Student: A glutamate on a helix, with an aspartate right beside it, marks this site on a helix-hairpin-helix domain-containing protein from Ignavibacteria bacterium. The binder is an antibody Fv.

The target sequence is: MATPGKGSQNMININNCSVDELASLPNVGRDKAQDIVSHRPYRSWNDLNNVPGISRDVIDNLRNRVTF

The starting design is: VH: EVQLQESGPGLVKPSQSLSLTCTVTGYISEYFYQNNWLRQLPGNKLEWMGYINLGGIIAYNPSLKRRISITRDTSKNQFFLQLNSVTTEDTATYYCARLELGNRNRLYYWGQGTSVTVSS VL: DIQMTQTTSSLSASLGDRVTISCRASQDIHRVLNWYQQKPDGTVKLLIYYSKNLQSGVPSRFSGSGSGTDYSLTISNLDQDDIATYFCQQGYGILRTFGGGTKLEIK

Folding the sequences together gives this model.
Amino acid sequence: MATPGKGSQNMININNCSVDELASLPNVGRDKAQDIVSHRPYRSWNDLNNVPGISRDVIDNLRNRVTF
Amino acid sequence: EVQLQESGPGLVKPSQSLSLTCTVTGYISEYFYQNNWLRQLPGNKLEWMGYINLGGIIAYNPSLKRRISITRDTSKNQFFLQLNSVTTEDTATYYCARLELGNRNRLYYWGQGTSVTVSS
Amino acid sequence: DIQMTQTTSSLSASLGDRVTISCRASQDIHRVLNWYQQKPDGTVKLLIYYSKNLQSGVPSRFSGSGSGTDYSLTISNLDQDDIATYFCQQGYGILRTFGGGTKLEIK
């Protein structure tokens, strides 16, 4: 079965996804996922820097997996 | 379009294990996904049981965690449910469901459901 | 656990009607609320995610609203194909949980 291209097509919308969807990303976990959801909305990566407990590793993983 | 089909025995005896297979067919993308198991108990009680995602990460409903196992065979596009030590309270319609997230689209495919009765 | 309550278990309406199905959460779920349609043959599809976003392929006569603890699904211009049971589901808590369902019948 043919697969489509990867990369930009594999994005989760950070402003409307569920906690489980975020928690399934590497290094996010359920507690951080709930913190992200409760501090919505996000318009830029700068907005994410202010979420309590979010680490550089979490942000770096999000850059490749989420969209606004 | 992706299709999911549950398969497995429709009758299981108490104290034994319930084993189901979900087969995913059609155009299968490498988009981020969660492959879920759910069940509908009597009285319209829908219950999420657990998932296995693209990266092999597993999550379980805490009420089932001691009895449940979700595994997969990616070469056959299958994922599996095992529920141990069943009782008549595990009688339900079991669904597999696949959530795909890509390119701002949300695609959530459900199997047709398979009825499982736990009875002597 | 977050409890989801659909107090109306069954409702009857006529073709062309507009109906609203309610769902209440036991705590704030930050609009992480889905609506599902289960047809009489048991097949299930997602209608609405994140309170108000219409799933691809779902007719625009379906709409969702709500925030905090109170949510609703509105179906306009009821069609024979809308005979189904409708479930809400929250995705904010540690455990996904569903409402008890609202069965819609067309008289």
């Amino acid at each position: 079965m043919a697969t489509p291209g990867k990369g930009s097509q594999n994005m989760i919308n950070i402003n409307n996804c569920s906690v489980d969807e975020l928690a399934s990303l590497p290094n996010v976990g359920r507690d951080k996922a709930q913190d992200i959801v409760s501090h919505r909305p996000y318009r830029s990566w700068n907005d994410l820097n202010n979420v309590p407990g979010i680490s550089r590793d979490v942000i770096d993983n999000l850059r490749n997996r989420v969209t606004f | 379009e992706v299709q999911l089909q549950e398969s497995g025995p429709g009758l299981v005896k108490p104290s034994q294990s319930l084993s189901l297979t979900c087969t995913v067919t059609g155009y299968i993308s490498e988009y981020f996904y969660q492959n879920n198991w759910l069940r509908q108990l009597p009285g319209n009680k829908l219950e999420w049981m657990g998932y296995i995602n693209l990266g092999g990460i597993i999550a379980y409903n805490p009420s089932l965690k001691r009895r449940i196992s979700i595994t997969r065979d990616t070469s056959k596009n299958q994922f599996f449910l095992q529920l141990n030590s069943v009782t008549t309270e595990d009688t339900a319609t079991y669904y597999c469901a696949r959530l795909e997230l890509g390119n701002r689209n949300r695609l959530y495919y459900w199997g047709q459901g398979t009825s499982v009765t736990v009875s002597s | 656990d977050i409890q989801m309550t659909q107090t109306t278990s069954s409702l009857s309406a006529s073709l062309g009607d507009r109906v609203t199905i309610s769902c209440r959460a036991s705590q704030d779920i930050h609009r992480v609320l889905n609506w599902y349609q289960q047809k009489p043959d048991g097949t299930v599809k997602l209608l609405i995610y994140y309170s108000k976003n219409l799933q691809s392929g779902v007719p625009s006569r379906f709409s969702g609203s709500g925030s905090g603890t109170d949510y609703s699904l509105t179906i306009s211009n009821l069609d024979q194909d809308d005979i189904a049971t409708y479930f809400c589901q929250q995705g904010y808590g540690i455990l996904r949980t569903f409402g008890g369902g609202t069965k819609l019948e067309i008289k």

How does the antibody meet that acidic pair?

Tutor: Target Glu21 forms a salt bridge with heavy Arg106, and target Asp20 forms one with light Arg96. All structures and binding effects here are computed, and none is measured. Numbering runs sequentially along each chain, and heavy or light always means the antibody.

Student: The first step combines heavy p.Leu101Ala and light p.Tyr92Met. The leucine, in CDR-H3, rests against target Ile12 and Glu21. The tyrosine, in CDR-L3, covers target Val19 and Val37, and its backbone hydrogen-bonds to target Gln34. Is the pair tolerated without loss of affinity?

Tutor: No, predicted affinity falls sharply, and no reliable bound arrangement emerges. Both mutations probably remove useful packing, but their effects cannot be separated.

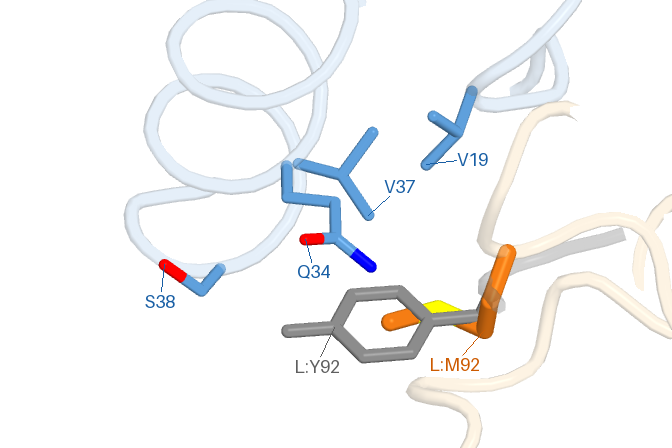
Light p.Tyr92Met is overlaid on the earlier pose near target Val19, Gln34 and Val37, with the old side chain gray, the new one orange and target residues blue. Dashes in these pictures mark polar contacts in a single prediction; some don't hold up in repeat predictions, and the text doesn't count them.

Student: How would binding shift if that same tyrosine over the valines changed alone, through light p.Tyr92Arg?

Tutor: It is predicted to weaken greatly, leaving the antibody's placement uncertain. The valines offer a nonpolar surface, which likely suits an aromatic ring much better than a charged group that needs water.

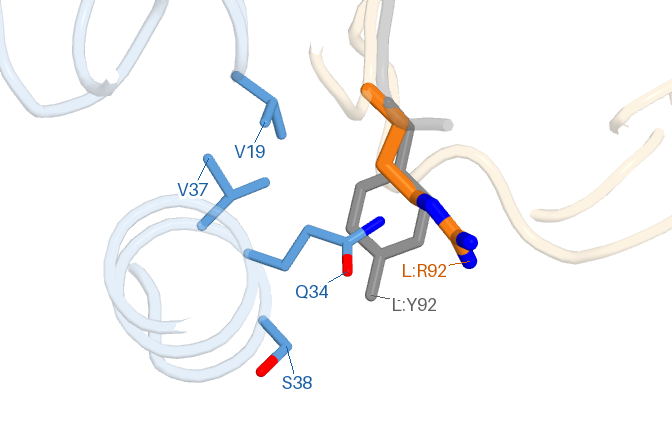
Light p.Tyr92Arg is overlaid on the earlier pose beside target Val19, Gln34 and Val37.

Student: Heavy Asn53, in CDR-H2, hydrogen-bonds to the backbone of target Ser24. Does heavy p.Asn53Ile gain or lose affinity compared with the best design so far?

Tutor: It loses predicted affinity. Its contacts cannot be assigned with confidence, but an isoleucine side chain cannot make that hydrogen bond, and its branched shape may fit poorly.

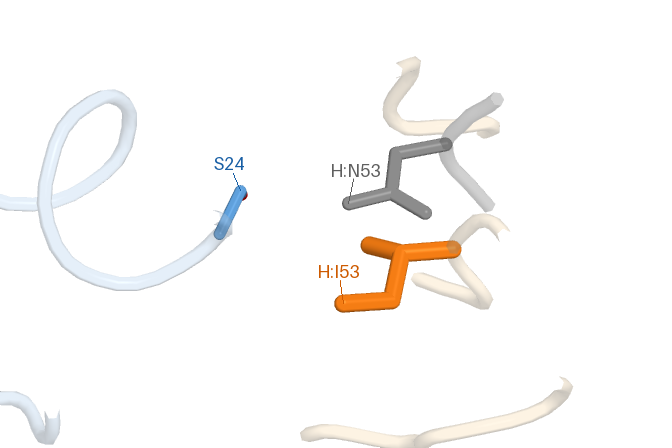
Heavy p.Asn53Ile is shown with target Ser24.

Student: Light Asn53, in CDR-L2, grazes target Asn16. Light Ile94, in CDR-L3, lies against target Arg30 and bonds to it through its own backbone. Tell me if light p.Asn53Lys with light p.Ile94Tyr compromises binding.

Tutor: No, modelled binding is about the same. The lysine still only brushes Asn16, and the tyrosine keeps both interactions with Arg30, suggesting room for a ring there. Neither mutation is carried forward.

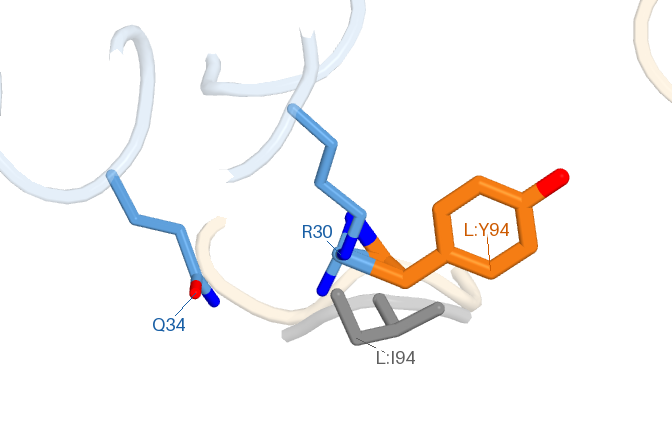
Light p.Ile94Tyr appears beside target Arg30 and Gln34.

Student: Back at the asparagine that bonds to target Ser24, could heavy p.Asn53His cost the antibody some grip?

Tutor: Yes, the computed grip loosens severely, with no dependable complex to inspect. Histidine can form hydrogen bonds, so polarity alone seems insufficient. Taken with isoleucine, it suggests that asparagine's size and geometry matter in this design.

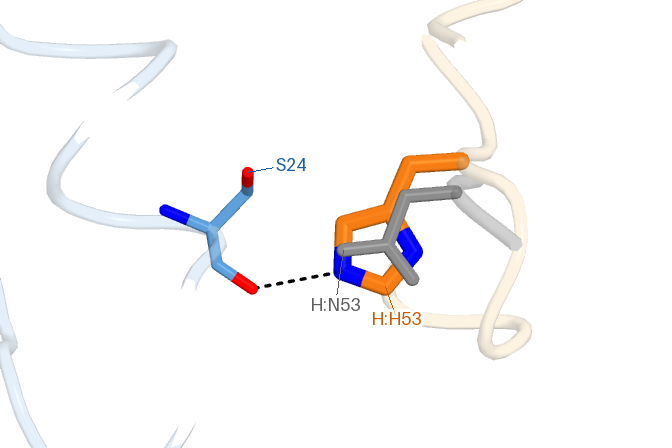
Heavy p.Asn53His is drawn next to target Ser24.

Student: Heavy Tyr27, in CDR-H1, has no lasting target contact, while light Ile94 holds target Arg30. Would heavy p.Tyr27Gln with light p.Ile94Pro be considered affinity-maturing?

Tutor: No, the pair badly erodes predicted affinity, and the binding geometry becomes unclear. Proline lacks a backbone amide hydrogen and restricts loop shape, so it may disturb the bond to Arg30, although the heavy mutation could contribute too.

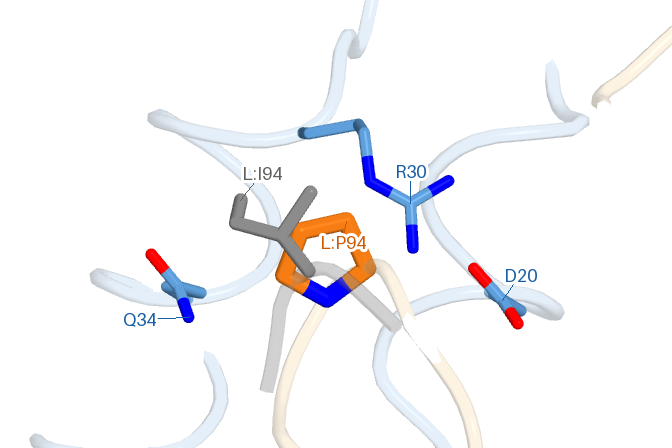
Light p.Ile94Pro is superimposed on the earlier pose with target Asp20, Arg30 and Gln34.

Student: Neither heavy Tyr27 nor heavy Leu54, in CDR-H2, touches the target consistently. Are heavy p.Tyr27Lys and heavy p.Leu54Ala tolerated together?

Tutor: Yes, with expected affinity essentially unchanged. Neither new residue engages the target steadily, which probably explains the tolerance, though heavy Tyr51 loses its packing against target Ser24. The starting design remains the best so far.

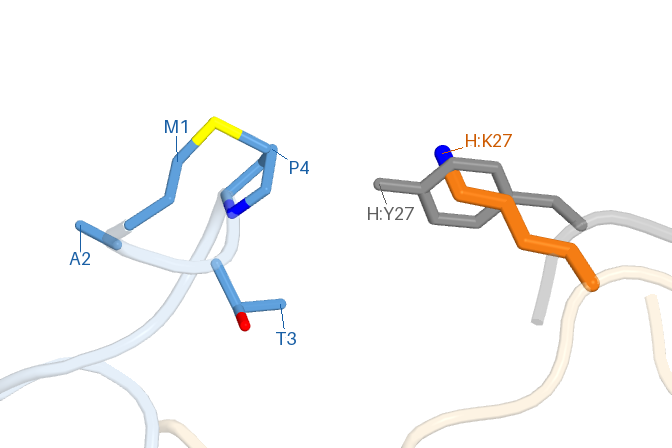
Heavy p.Tyr27Lys is shown with target Met1, Ala2, Thr3 and Pro4.

Student: Light Val32, in CDR-L1, sits against target Ser18. How would binding shift with light p.Val32Tyr, plus light p.Ile94Met at the contact with target Arg30?

Tutor: It would likely weaken a great deal, according to a prediction that settles on no clear pose. Tyrosine may be too large for the space beside Ser18, but this step does not isolate it from the methionine.

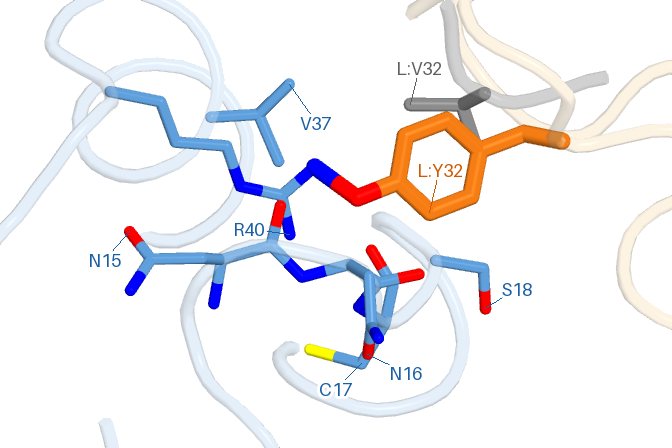
Light p.Val32Tyr appears among target Asn16, Cys17, Ser18, Val37 and Arg40.

Student: Heavy Gly26, in CDR-H1, makes no persistent contact, and light Gly91, in CDR-L3, bonds backbone to backbone with target Val19. Explain whether heavy p.Gly26Ser with light p.Gly91Tyr gains or loses affinity.

Tutor: The computed loss is large, and the new contacts are uncertain. Glycine may let the light loop approach the target backbone more closely than a bulky residue can. An effect of the serine cannot be excluded.

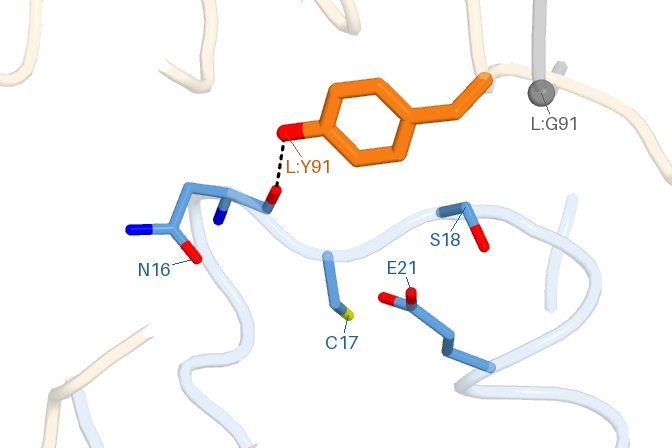
Light p.Gly91Tyr is drawn with target Asn16, Cys17, Ser18 and Glu21.

Student: Suppose light p.Gly91Tyr comes with light p.Ile94Gln, changing the residues that bond to target Val19 and Arg30. Does that compromise binding?

Tutor: Yes, predicted binding is heavily compromised, again without a trustworthy structure. Both variants carrying light Tyr91 fare badly, which adds to the suspicion of crowding, though neither tests it alone.

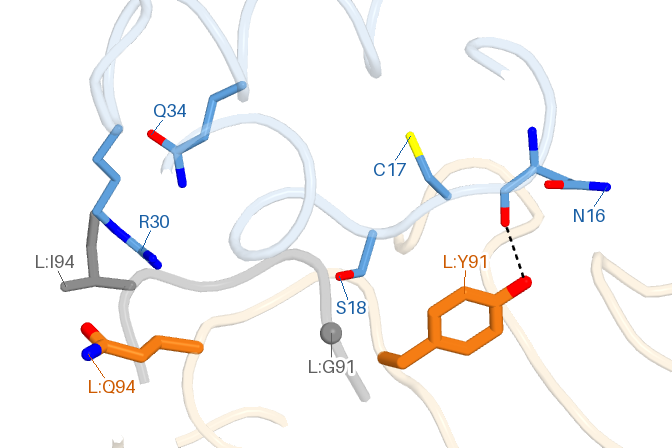
Light p.Gly91Tyr and p.Ile94Gln are shown with target Asn16, Cys17, Ser18, Arg30 and Gln34.

Student: Could light p.Ile94Phe by itself, replacing the isoleucine against target Arg30, cost some grip?

Tutor: No, the modelled grip tightens, and this becomes the best design so far. The backbone hydrogen bond disappears, but the ring lies across target Arg30, Asp31 and Gln34, and that broader packing probably more than compensates. Tyrosine gives no such gain in the earlier pair, perhaps because of its hydroxyl or the accompanying lysine.

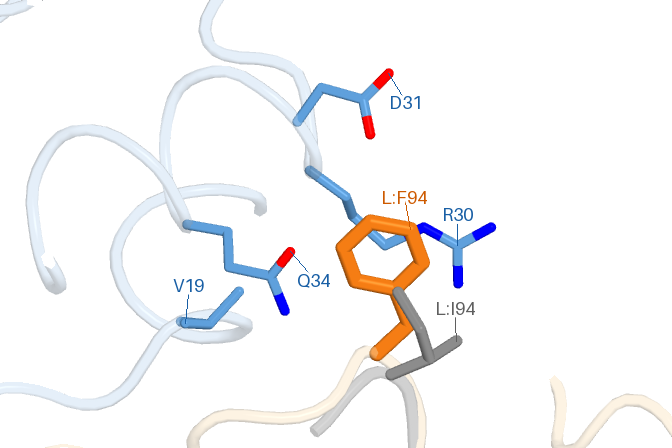
Light p.Ile94Phe appears with target Val19, Arg30, Asp31 and Gln34.

Student: In that design, the framework residue light Tyr49 just skims target Asn16. Would light p.Tyr49His count as affinity-maturing?

Tutor: No, predicted affinity stays about flat, so the mutation is set aside. Histidine presses against Asn16 and hydrogen-bonds to its backbone, and heavy Asn103 gains contact with target Gln9. These contacts do not explain the lack of improvement.

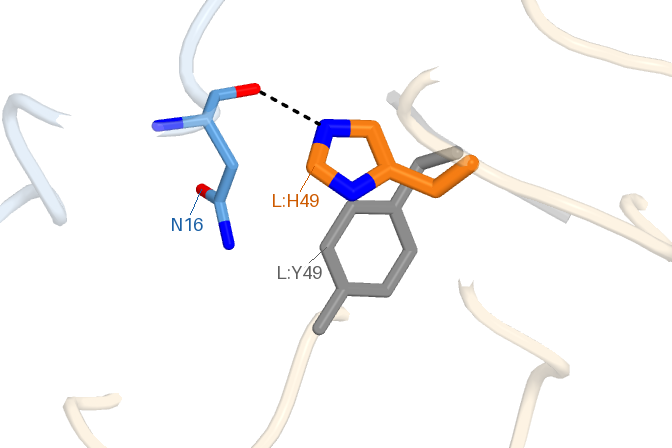
Light p.Tyr49His is shown beside target Asn16.

Student: Heavy Leu99, in CDR-H3, leans on target Glu21. Is heavy p.Leu99Tyr tolerated?

Tutor: No, expected affinity drops steeply, and the antibody cannot be placed reliably. The longer, rigid side chain may crowd the glutamate and disturb its salt bridge with heavy Arg106.

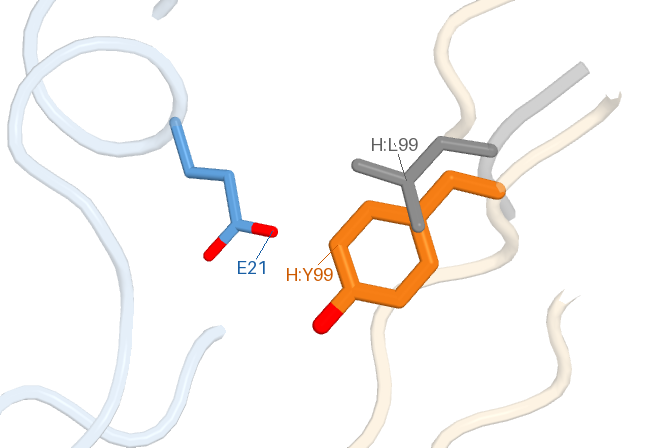
Heavy p.Leu99Tyr is drawn with target Glu21.

Student: In the same loop, heavy Arg104 hydrogen-bonds to target Thr67. How would binding respond to heavy p.Arg104Ser together with heavy p.Leu99Asn at the glutamate contact?

Tutor: It is predicted to weaken markedly, with no well-defined interface. Asparagine offers less nonpolar surface, and serine may not reach Thr67, so either could be responsible. Both results at heavy position 99 are consistent with a space shaped for leucine.

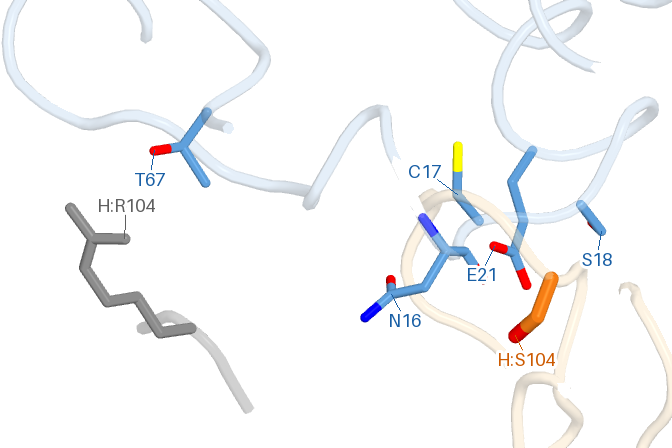
Heavy p.Arg104Ser is overlaid on the earlier pose with target Asn16, Ser18, Glu21 and Thr67.

Student: Heavy Leu101 touches target Ile12 and Glu21, and light Tyr49 hardly reaches target Asn16. Does heavy p.Leu101Tyr with light p.Tyr49His gain or lose affinity?

Tutor: It gains predicted affinity, and both mutations join light Phe94 in the best design so far. Heavy Tyr101 keeps the leucine's partners, while light His49 again meets Asn16 and bonds to its backbone. The backbone of heavy Phe32 gains a hydrogen bond to target Asn10, whereas heavy Tyr51 and Asn53 lose their interactions with target Ser24. Since the histidine alone changes little, the tyrosine probably drives the gain, by itself or in concert with it, perhaps by filling the space more fully.

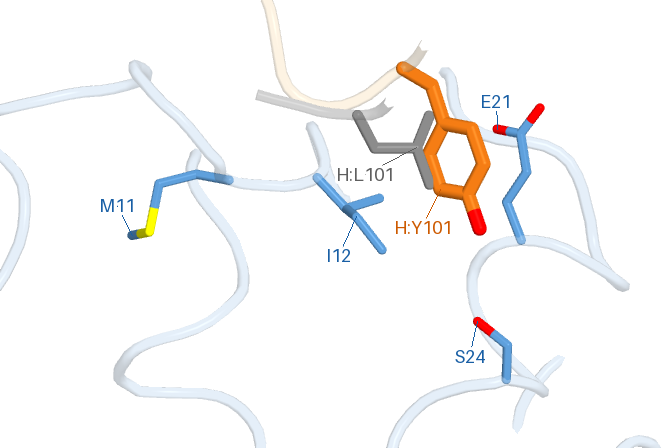
Heavy p.Leu101Tyr appears among target Met11, Ile12, Glu21 and Ser24.

Student: Heavy Glu30, in CDR-H1, now hydrogen-bonds through its backbone to target Asn10. Tell me if heavy p.Glu30His compromises binding.

Tutor: It doesn't; computed binding strengthens, and the mutation is kept. Histidine makes the same backbone bond, so the contacts leave the gain unexplained. Removing a negative charge might help at a site with acidic residues, but that is conjecture.

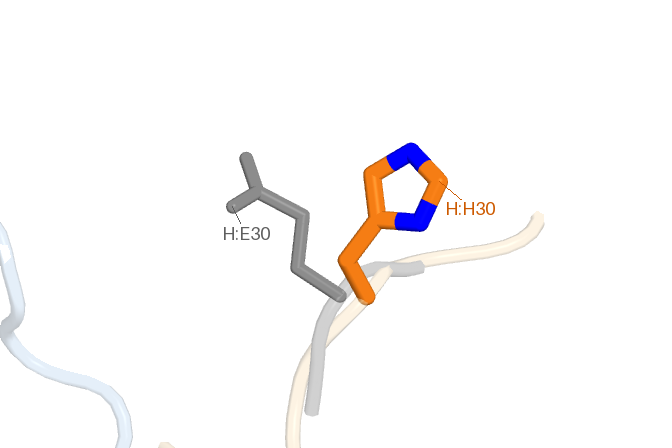
Heavy p.Glu30His is shown with no target residue close enough to be drawn.

Student: Which design comes out best overall?

Tutor: The one carrying heavy p.Glu30His and p.Leu101Tyr with light p.Tyr49His and p.Ile94Phe. It is predicted to bind far better than the start, and its interface is modelled with confidence.

Its sequence is: VH: EVQLQESGPGLVKPSQSLSLTCTVTGYISHYFYQNNWLRQLPGNKLEWMGYINLGGIIAYNPSLKRRISITRDTSKNQFFLQLNSVTTEDTATYYCARLEYGNRNRLYYWGQGTSVTVSS VL: DIQMTQTTSSLSASLGDRVTISCRASQDIHRVLNWYQQKPDGTVKLLIHYSKNLQSGVPSRFSGSGSGTDYSLTISNLDQDDIATYFCQQGYGFLRTFGGGTKLEIK

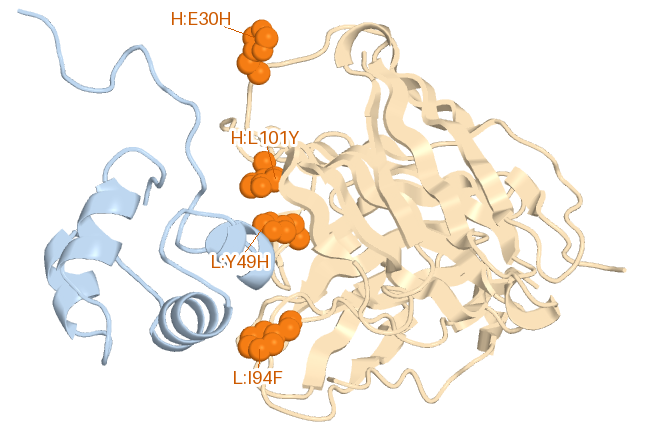
The whole final complex shows the target in pale blue and the antibody in pale orange, with side chains that differ from the start as orange spheres.

Student: What does this target want from a binder?

Tutor: The predictions favor designs that meet the acidic pair with arginines, heavy Arg106 at target Glu21 and light Arg96 at target Asp20, where heavy Gln34 adds a hydrogen bond, although no step varies these. Around that center they favor aromatic rings: light Tyr92 over target Val19 and Val37, light Phe94 against target Arg30 and Gln34, and heavy Tyr101 joining heavy Phe32 on target Ile12. Light His49 and Tyr50 engage the target loop around Asn16, and histidine is preferred to glutamate at heavy position 30.

They also favor keeping heavy Leu99 and Asn53 and, on the less certain evidence of paired mutations, small residues at light positions 32 and 91. They argue against arginine on the valine patch and, more tentatively, against proline at light 94 or alanine at heavy 101. A larger ring seems to help only where there is room, so the closest approaches are best left compact.